# A nanobody on the helical face of a DUF5615 protein

The surface covered by this nanobody was a largely nonpolar patch on a DUF5615 domain-containing protein from Chloroflexota. It comprised an alanine-rich helix, part of a second helix, and flanking loops bearing arginines. All structures and effects on binding were computed, and none was tested experimentally.

Target sequence, possibly one domain of the protein: MRLLIDEMWPRFVAQALRERGHDVVSVAERHDLRTRPDAVILAAAVAEGRVVVTENAKDFRPMAQAELRAGRPYPACIFTDDQTWLRTRSGARAGGRLVTALDALLTSGEDVEGELWLSPID

Starting nanobody: EVQLVESGGGLVQAGGSLRLSCVASGIITDSNPLAWYRQPPGNERDWVATIYGSIIAYADSVKGRFTVSRDNAKNTLYLQMNSLEPEDTATYYCWDYLRQIWGQGTLVTVSS

Predicted complex (target, then binder):
Amino acid sequence: MRLLIDEMWPRFVAQALRERGHDVVSVAERHDLRTRPDAVILAAAVAEGRVVVTENAKDFRPMAQAELRAGRPYPACIFTDDQTWLRTRSGARAGGRLVTALDALLTSGEDVEGELWLSPID
Amino acid sequence: EVQLVESGGGLVQAGGSLRLSCVASGIITDSNPLAWYRQPPGNERDWVATIYGSIIAYADSVKGRFTVSRDNAKNTLYLQMNSLEPEDTATYYCWDYLRQIWGQGTLVTVSS
Repeated sequence: MRLLIDEMWPRFVAQALRERGHDVVSVAERHDLRTRPDAVILAAAVAEGRVVVTENAKDFRPMAQAELRAGRPYPACIFTDDQTWLRTRSGARAGGRLVTALDALLTSGEDVEGELWLSPID
Repeated sequence: EVQLVESGGGLVQAGGSLRLSCVASGIITDSNPLAWYRQPPGNERDWVATIYGSIIAYADSVKGRFTVSRDNAKNTLYLQMNSLEPEDTATYYCWDYLRQIWGQGTLVTVSS
């Protein structure tokens, strides 16, 4: 499984996962995707065979569901719920926990066929 | 092997309209995301619009004035440009996300 991580997550997350042998890129590393609407990010992810990792289920789910209703493949997404993925005291996201959880998911060989609500590993 | 060819550019007065076409030499489908970009003189290419299945997005600067559409039977992407402004002067390019290819571009000049 190949991933595209939303720019709301720190770019070091993708770097750490690549160091562990996974095919992962961040929107923050992509000049063509930085500051683009979620529709553009989803389109690029689908064209590249990547699953989007994002906290923004509110914007991504309606688009993915519309494709399914039109008889096209559901563009797969991994969602990080804000209640589950709390920010640090400085307001930064806990990227290290995301690396751990995504590494476990990618190592498991599990495919995401629709949407997955990712849980941290305690 | 697949090529994209833009056409329909030209000189137009502010407030006018143009319709751009991008013809692909290969088959395109609704699952093939496509986009329009533009490069103003002396500047970088900038995103204009994307179409992917039922998903359509526009840059804020063109929203409400430009409309992207596609005709898969003709392997063609369109950009309808209305209420043109001098700031819309640029070379317009189509982009195929799947094949990672650009067209050659078509020049639009909007005079005040």

Residues were numbered sequentially along each chain, without an antibody numbering scheme. Each variant was built on the running best and compared with it.

At the start, the binder's Pro33, Tyr52, Tyr97 and Leu98 covered the target's Ala43, Ala44, Val46 and Ala47. Binder Ile55 and Ser54 reached the second helix at Met63 and Glu67. Framework Trp47 lay against the target's Arg36, Pro37 and Val40, while binder Asp46 and Asp30 formed salt bridges with target Arg36 and Arg72, respectively.

## The helical patch and its polar rim

Checked in silico, p.Ser54Gln/p.Leu98Tyr looked like a binder downgrade. In CDR2, Gln54 kept the backbone hydrogen bond to the target's Glu67 and reached Ala70, but lost serine's additional hydrogen bond to Glu67. In CDR3, Tyr98 only grazed the target's Ala47, where leucine had rested. Either larger side chain may have fitted less well, and the starting design stayed.

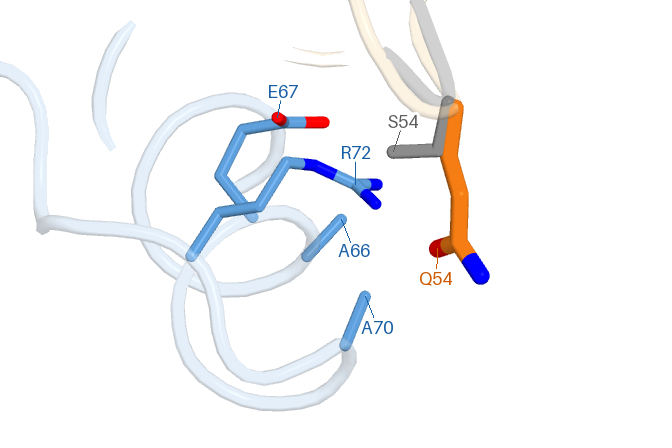
The p.Ser54Gln site with target Ala66, Glu67, Ala70 and Arg72, showing the old side chain in gray, the new one in orange and target residues in blue. Throughout, dashed lines are the polar contacts of just the one model drawn; the text follows the consensus of the predictions, so the two can differ.

The pair p.Asp30Ser/p.Tyr97Gly was predicted to be strongly unfavorable for binding. No reliable placement emerged, so new contacts could not be read. The changes removed both the CDR1 charge that had paired with the target's Arg72 and the CDR3 ring that had covered Ala44, and either loss could have mattered.

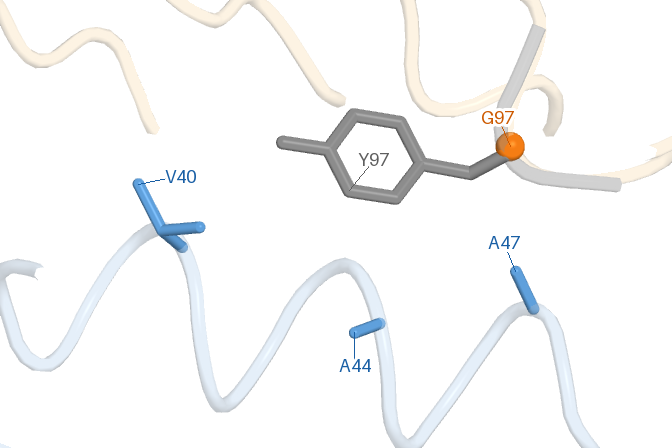
The p.Tyr97Gly site with target Val40, Ala44 and Ala47, the variant overlaid on the earlier design's pose.

Next to the running best, the p.Asp30Glu/p.Thr50Met variant was predicted to bind better. In CDR2, threonine had only brushed the target's Val40 and Ala43, whereas Met50 settled against them and Ala39. Glu30 still touched the target's Arg72, though without the salt bridge. A flexible, nonpolar side chain filling space over the helix was a plausible reason for the gain, but neither change was isolated. Both were carried forward.

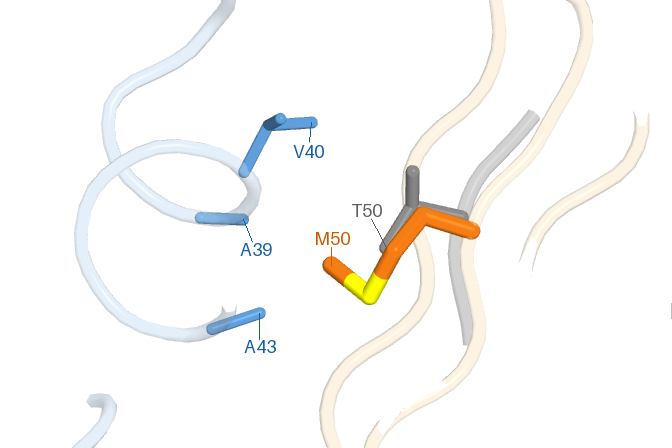
The p.Thr50Met site with target Ala39, Val40 and Ala43.

## CDR2 and CDR3 across the helices

A computational check of p.Tyr52Gln/p.Ile55Ser suggested a downgrade. The binder's Tyr52 had covered Ala43 and Val46, and its Ile55 had spanned the target helices at Ala39, Met63 and Glu67. The nanobody adopted a different pose, with both new CDR2 residues hydrogen-bonded to the target's Arg36. Those polar contacts apparently did not repay the lost hydrophobic cover.

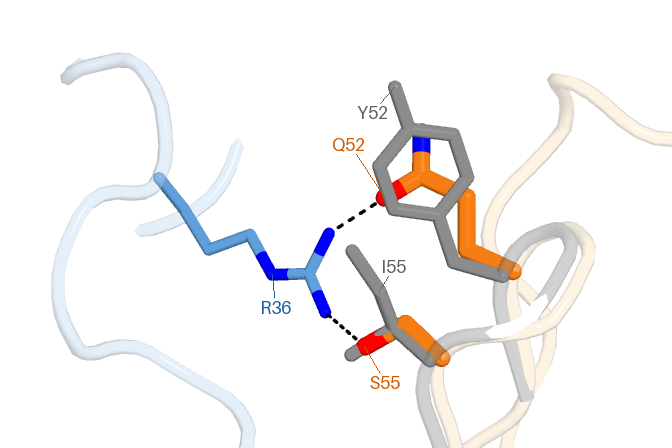
The p.Tyr52Gln/p.Ile55Ser sites with target Arg36, the old binder overlaid on the new pose.

In the model, p.Tyr52Asp/p.Leu98Phe was highly unfavorable for binding. The pose shifted, and Asp52 formed a salt bridge with the target's Arg36 in place of the ring's contacts with Ala43 and Val46. Phe98 skimmed the target's Val40, whereas leucine had lightly touched Ala47 in the running best. A carboxylate is costly to bury against nonpolar side chains, which may have driven the move.

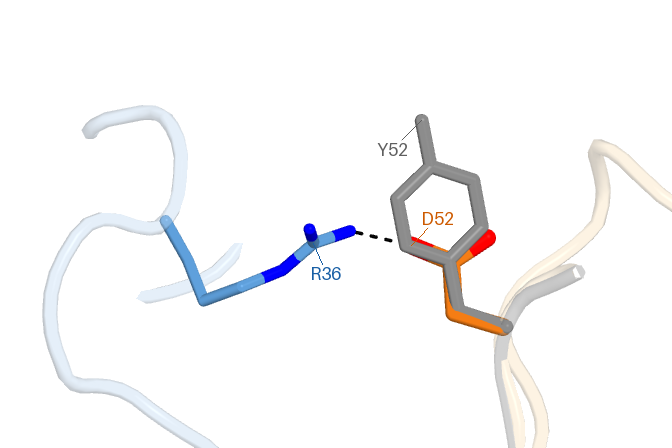
The p.Tyr52Asp site with target Arg36, the old binder overlaid on the new pose.

Compared with the running best, the p.Tyr52Phe/p.Tyr97Glu variant was expected to bind far worse. Phe52 preserved the contacts with the target's Ala43 and Val46. Glu97, however, moved from Ala44 to Ala47 and came close to the target's Glu48, where like charges would repel. Binder Pro33 also lost Ala47, while binder Ala57 gained Pro37. The contacts made the glutamate the likelier culprit.

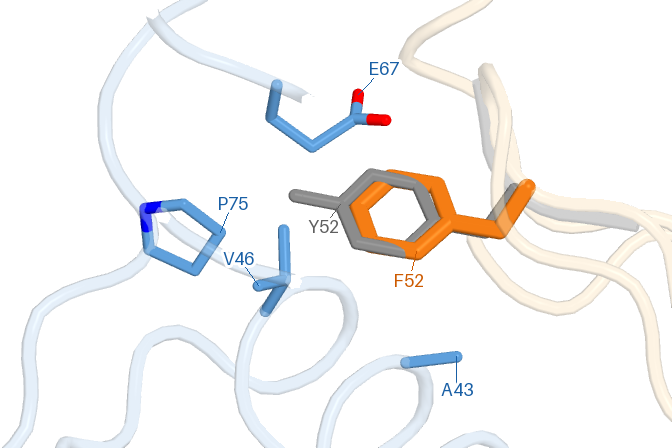
The p.Tyr52Phe site with target Ala43, Val46, Glu67 and Pro75.

Modeled in silico, p.Tyr52Phe/p.Leu98Arg looked like a binder upgrade. Phe52 covered the target's Ala43 and Val46 as tyrosine had, and Arg98, like leucine, had only a faint contact with Ala47. The binder's unchanged Tyr97 gained contact with Val40. Dropping a hydroxyl may have suited the nonpolar site, but the contacts did not settle which change helped. Phenylalanine was evidently tolerated, which strengthened the case against Glu97 in the preceding variant. Both Phe52 and Arg98 joined the running best.

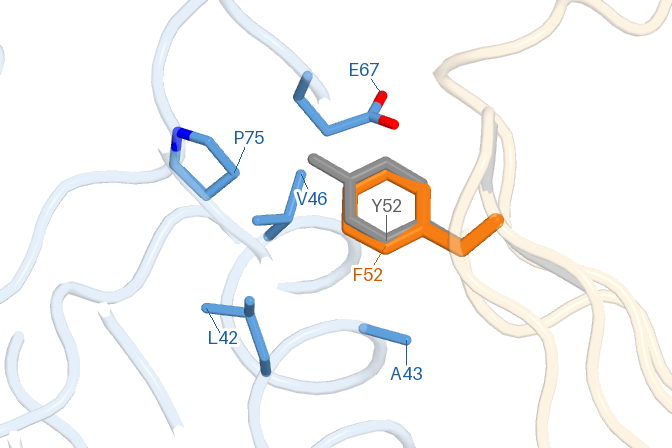
The p.Tyr52Phe site with target Leu42, Ala43, Val46, Glu67 and Pro75.

## CDR1 and its neighboring loops

The combination p.Glu30Val/p.Pro33Asn was computed to be very unfavorable for binding, and the model found no dependable pose. In CDR1, Glu30 had lain against the target's Arg72, and Pro33 against Ala43 and Ala47. Valine removed the complementary charge, while asparagine put a polar group in place of a compact ring that probably also restrained the loop.

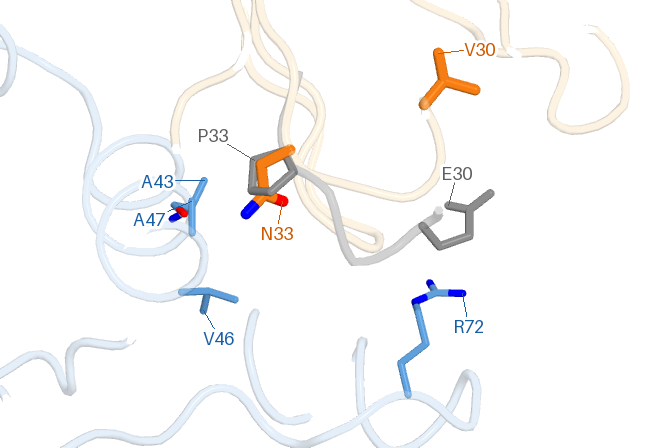
The p.Glu30Val/p.Pro33Asn sites with target Ala43, Val46, Ala47 and Arg72, the variant overlaid on the earlier design's pose.

Against the running best, the p.Gly53Asn/p.Tyr97Ile variant was predicted to bind much worse. Its position on the target was uncertain. Gly53 in CDR2 had passed lightly by the target's Glu67 and Arg72, and may have allowed a turn that a side chain would strain. Isoleucine kept position 97 hydrophobic but lacked the reach of the ring that had covered the target's Val40 and Ala44.

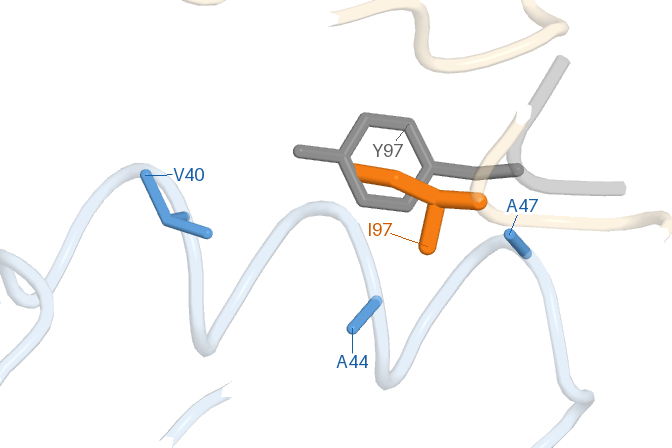
The p.Tyr97Ile site with target Val40, Ala44 and Ala47.

When checked computationally, p.Pro33Asp/p.Arg98Ile looked like a major downgrade, with no trustworthy binding arrangement. Arg98 had only grazed the target's Ala47, whereas Pro33 had sat against both Ala43 and Ala47. A charge facing those methyl groups seemed the more damaging change, although the two were not separated.

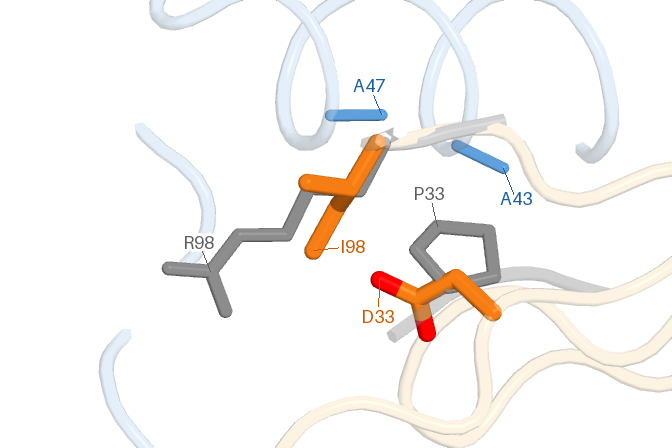
The p.Pro33Asp/p.Arg98Ile sites with target Ala43 and Ala47, the variant overlaid on the earlier design's pose.

The pair p.Glu30Thr/p.Ser54Arg was predicted to be markedly unfavorable for binding. The model could not place this variant with assurance. Threonine removed the acid beside the target's Arg72, and arginine replaced the small serine that had hydrogen-bonded to Glu67. Although Arg54 could in principle pair with that glutamate, it may have been too bulky or too near Arg72.

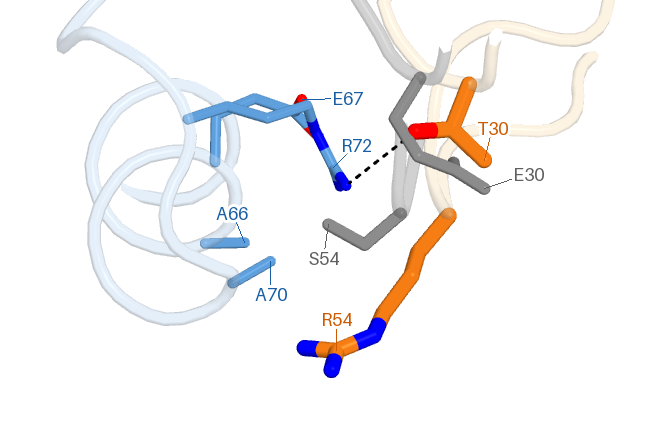
The p.Glu30Thr/p.Ser54Arg sites with target Ala66, Glu67, Ala70 and Arg72.

Beside the running best, the p.Pro33Val/p.Met50Tyr variant was expected to bind far worse, and its pose remained unresolved. Both original residues had rested on the target's alanine-rich helix, Pro33 at Ala43 and Ala47, and Met50 at Ala39, Val40 and Ala43. Valine may have loosened CDR1, while a rigid tyrosine ring may not have fitted where methionine could bend.

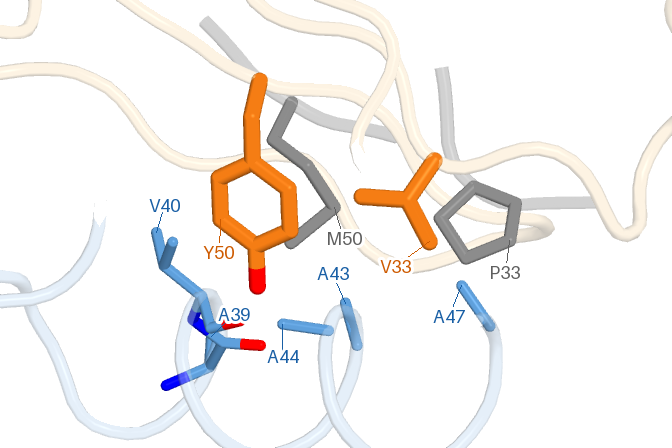
The p.Pro33Val/p.Met50Tyr sites with target Ala39, Val40, Ala43, Ala44 and Ala47.

In silico, p.Pro33Val/p.Ser54Asp looked like a large downgrade. Val33 retained proline's contacts with the target's Ala43 and Ala47. Asp54 kept the backbone hydrogen bond to Glu67 and gained a salt bridge with Arg72, but traded serine's additional hydrogen bond for a like charge close to Glu67. Binder Tyr97 also lost Val40. Repulsion was a plausible cause, though the loss of proline's rigidity could have contributed.

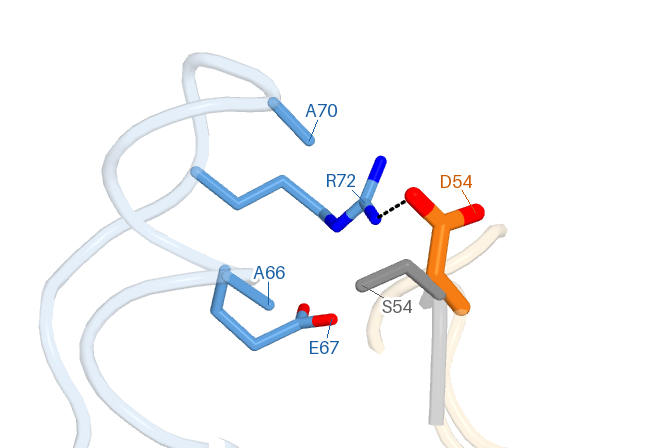
The p.Ser54Asp site with target Ala66, Glu67, Ala70 and Arg72.

## The alanine-rich helix and its margins

By computation, p.Ser31Phe/p.Tyr97Arg was strongly unfavorable for binding. In CDR1, serine had brushed the target's Val46, Arg72 and Pro73, and Phe31 made fuller contact with the latter two. Arg97 kept Ala44, exchanged Val40 for Ala47 and formed a salt bridge with the target's Asp32, but also approached the target's Arg30. Binder Ala57 gained Pro37, while binder Asp46 lost its salt bridge with Arg36. Repulsion and the disturbed framework contact may have outweighed the additions.

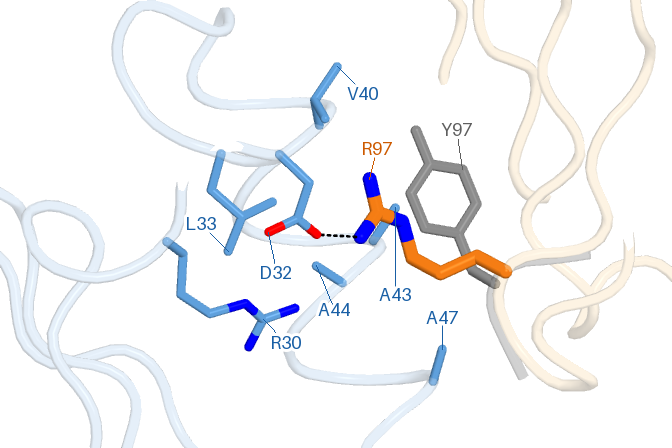
The p.Tyr97Arg site with target Arg30, Asp32, Leu33, Val40, Ala43, Ala44 and Ala47.

Relative to the running best, the p.Pro33Ile/p.Phe52Arg variant was predicted to bind much worse. No convincing pose was obtained. The original binder rings had met at the target's Ala43, with Pro33 extending to Ala47 and Phe52 to Val46. Arginine would bring a charge onto this nonpolar surface, and isoleucine, though hydrophobic, could not constrain the backbone as proline did.

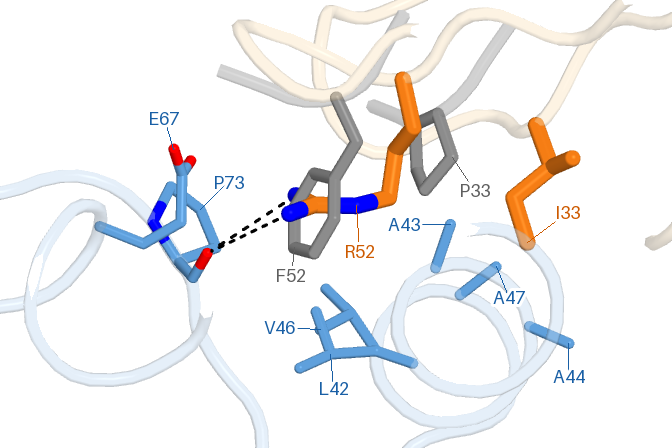
The p.Pro33Ile/p.Phe52Arg sites with target Leu42, Ala43, Ala44, Val46, Ala47, Glu67 and Pro73.

Checked in the model, p.Met50Trp/p.Ile55Met looked like a steep downgrade. Trp50 kept the target's Val40 and Ala43 but lost Ala39, while Met55 added Leu42 and Ala43 to isoleucine's contacts. Elsewhere, binder Ala57 reached Pro37, and Tyr97 gained Ala47 and a hydrogen bond to the target's Arg30. However, binder Trp47 and Tyr97 both lost Val40, and the salt bridge from Asp46 to the target's Arg36 disappeared. The added bulk may have pushed neighboring residues out of place.

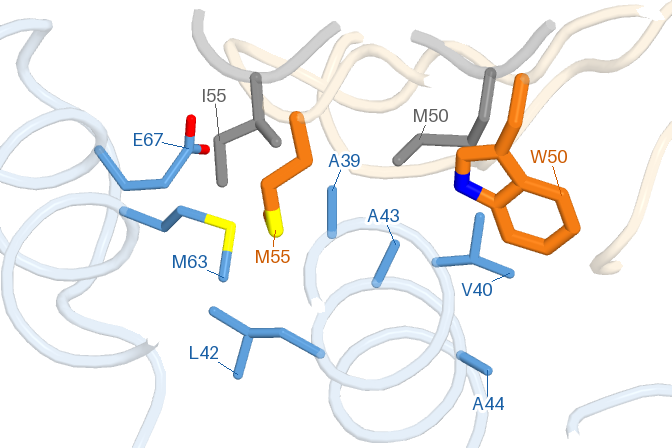
The p.Met50Trp/p.Ile55Met sites with target Ala39, Val40, Leu42, Ala43, Ala44, Met63 and Glu67.

The double reversion p.Met50Thr/p.Arg98Leu was predicted to be unfavorable for binding. Leu98 sat more firmly on the target's Ala47 than arginine had, but Thr50 lost Ala39 and only skimmed Val40 and Ala43. This was consistent with methionine filling useful space, although a contribution from Arg98 could not be excluded. The running best was retained.

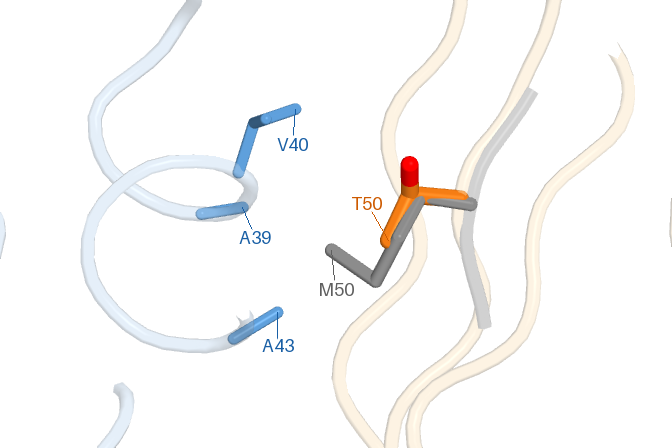
The p.Met50Thr site with target Ala39, Val40 and Ala43.

## The assembled interface

The overall best design carried p.Asp30Glu/p.Thr50Met/p.Tyr52Phe/p.Leu98Arg. It was predicted to bind better than the starting nanobody, with moderate confidence in the modeled interface.

Its sequence was: EVQLVESGGGLVQAGGSLRLSCVASGIITESNPLAWYRQPPGNERDWVAMIFGSIIAYADSVKGRFTVSRDNAKNTLYLQMNSLEPEDTATYYCWDYRRQIWGQGTLVTVSS

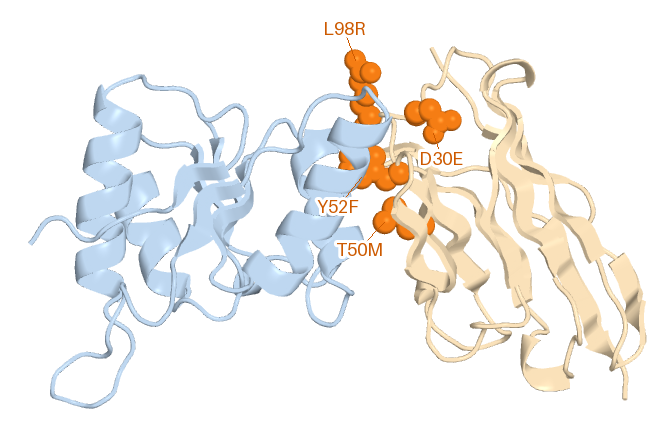
The whole final complex, with the target in pale blue, the binder in pale orange and side chains that differ from the start as orange spheres.

## What this target wants from a binder

The predictions favored close nonpolar cover of the target helix from Ala39 to Ala47. On the binder, this meant proline at 33, a flexible methionine at 50, an aromatic ring at 52 (phenylalanine in the best design) and tyrosine at 97, with Ile55 bridging to the second helix. Because changes came in pairs, these preferences were inferred from patterns across variants.

At the rim, the models favored an acidic binder residue at 30 beside the target's Arg72, and a small serine at 54 hydrogen-bonded to Glu67. Framework Trp47 and Asp46, which were never changed, held the end near the target's Arg36. Arginine at 98 was accommodated but made little contact.

The predictions argued against polar or charged residues at binder positions 33 and 52, large rings at 50, and any tested replacement of Pro33 or Tyr97. They also disfavored acids next to the target's Glu48 or Glu67, and a positive charge next to its Arg30. Variants that gained a salt bridge or hydrogen bond while disturbing the cover of the helix were consistently predicted to bind worse.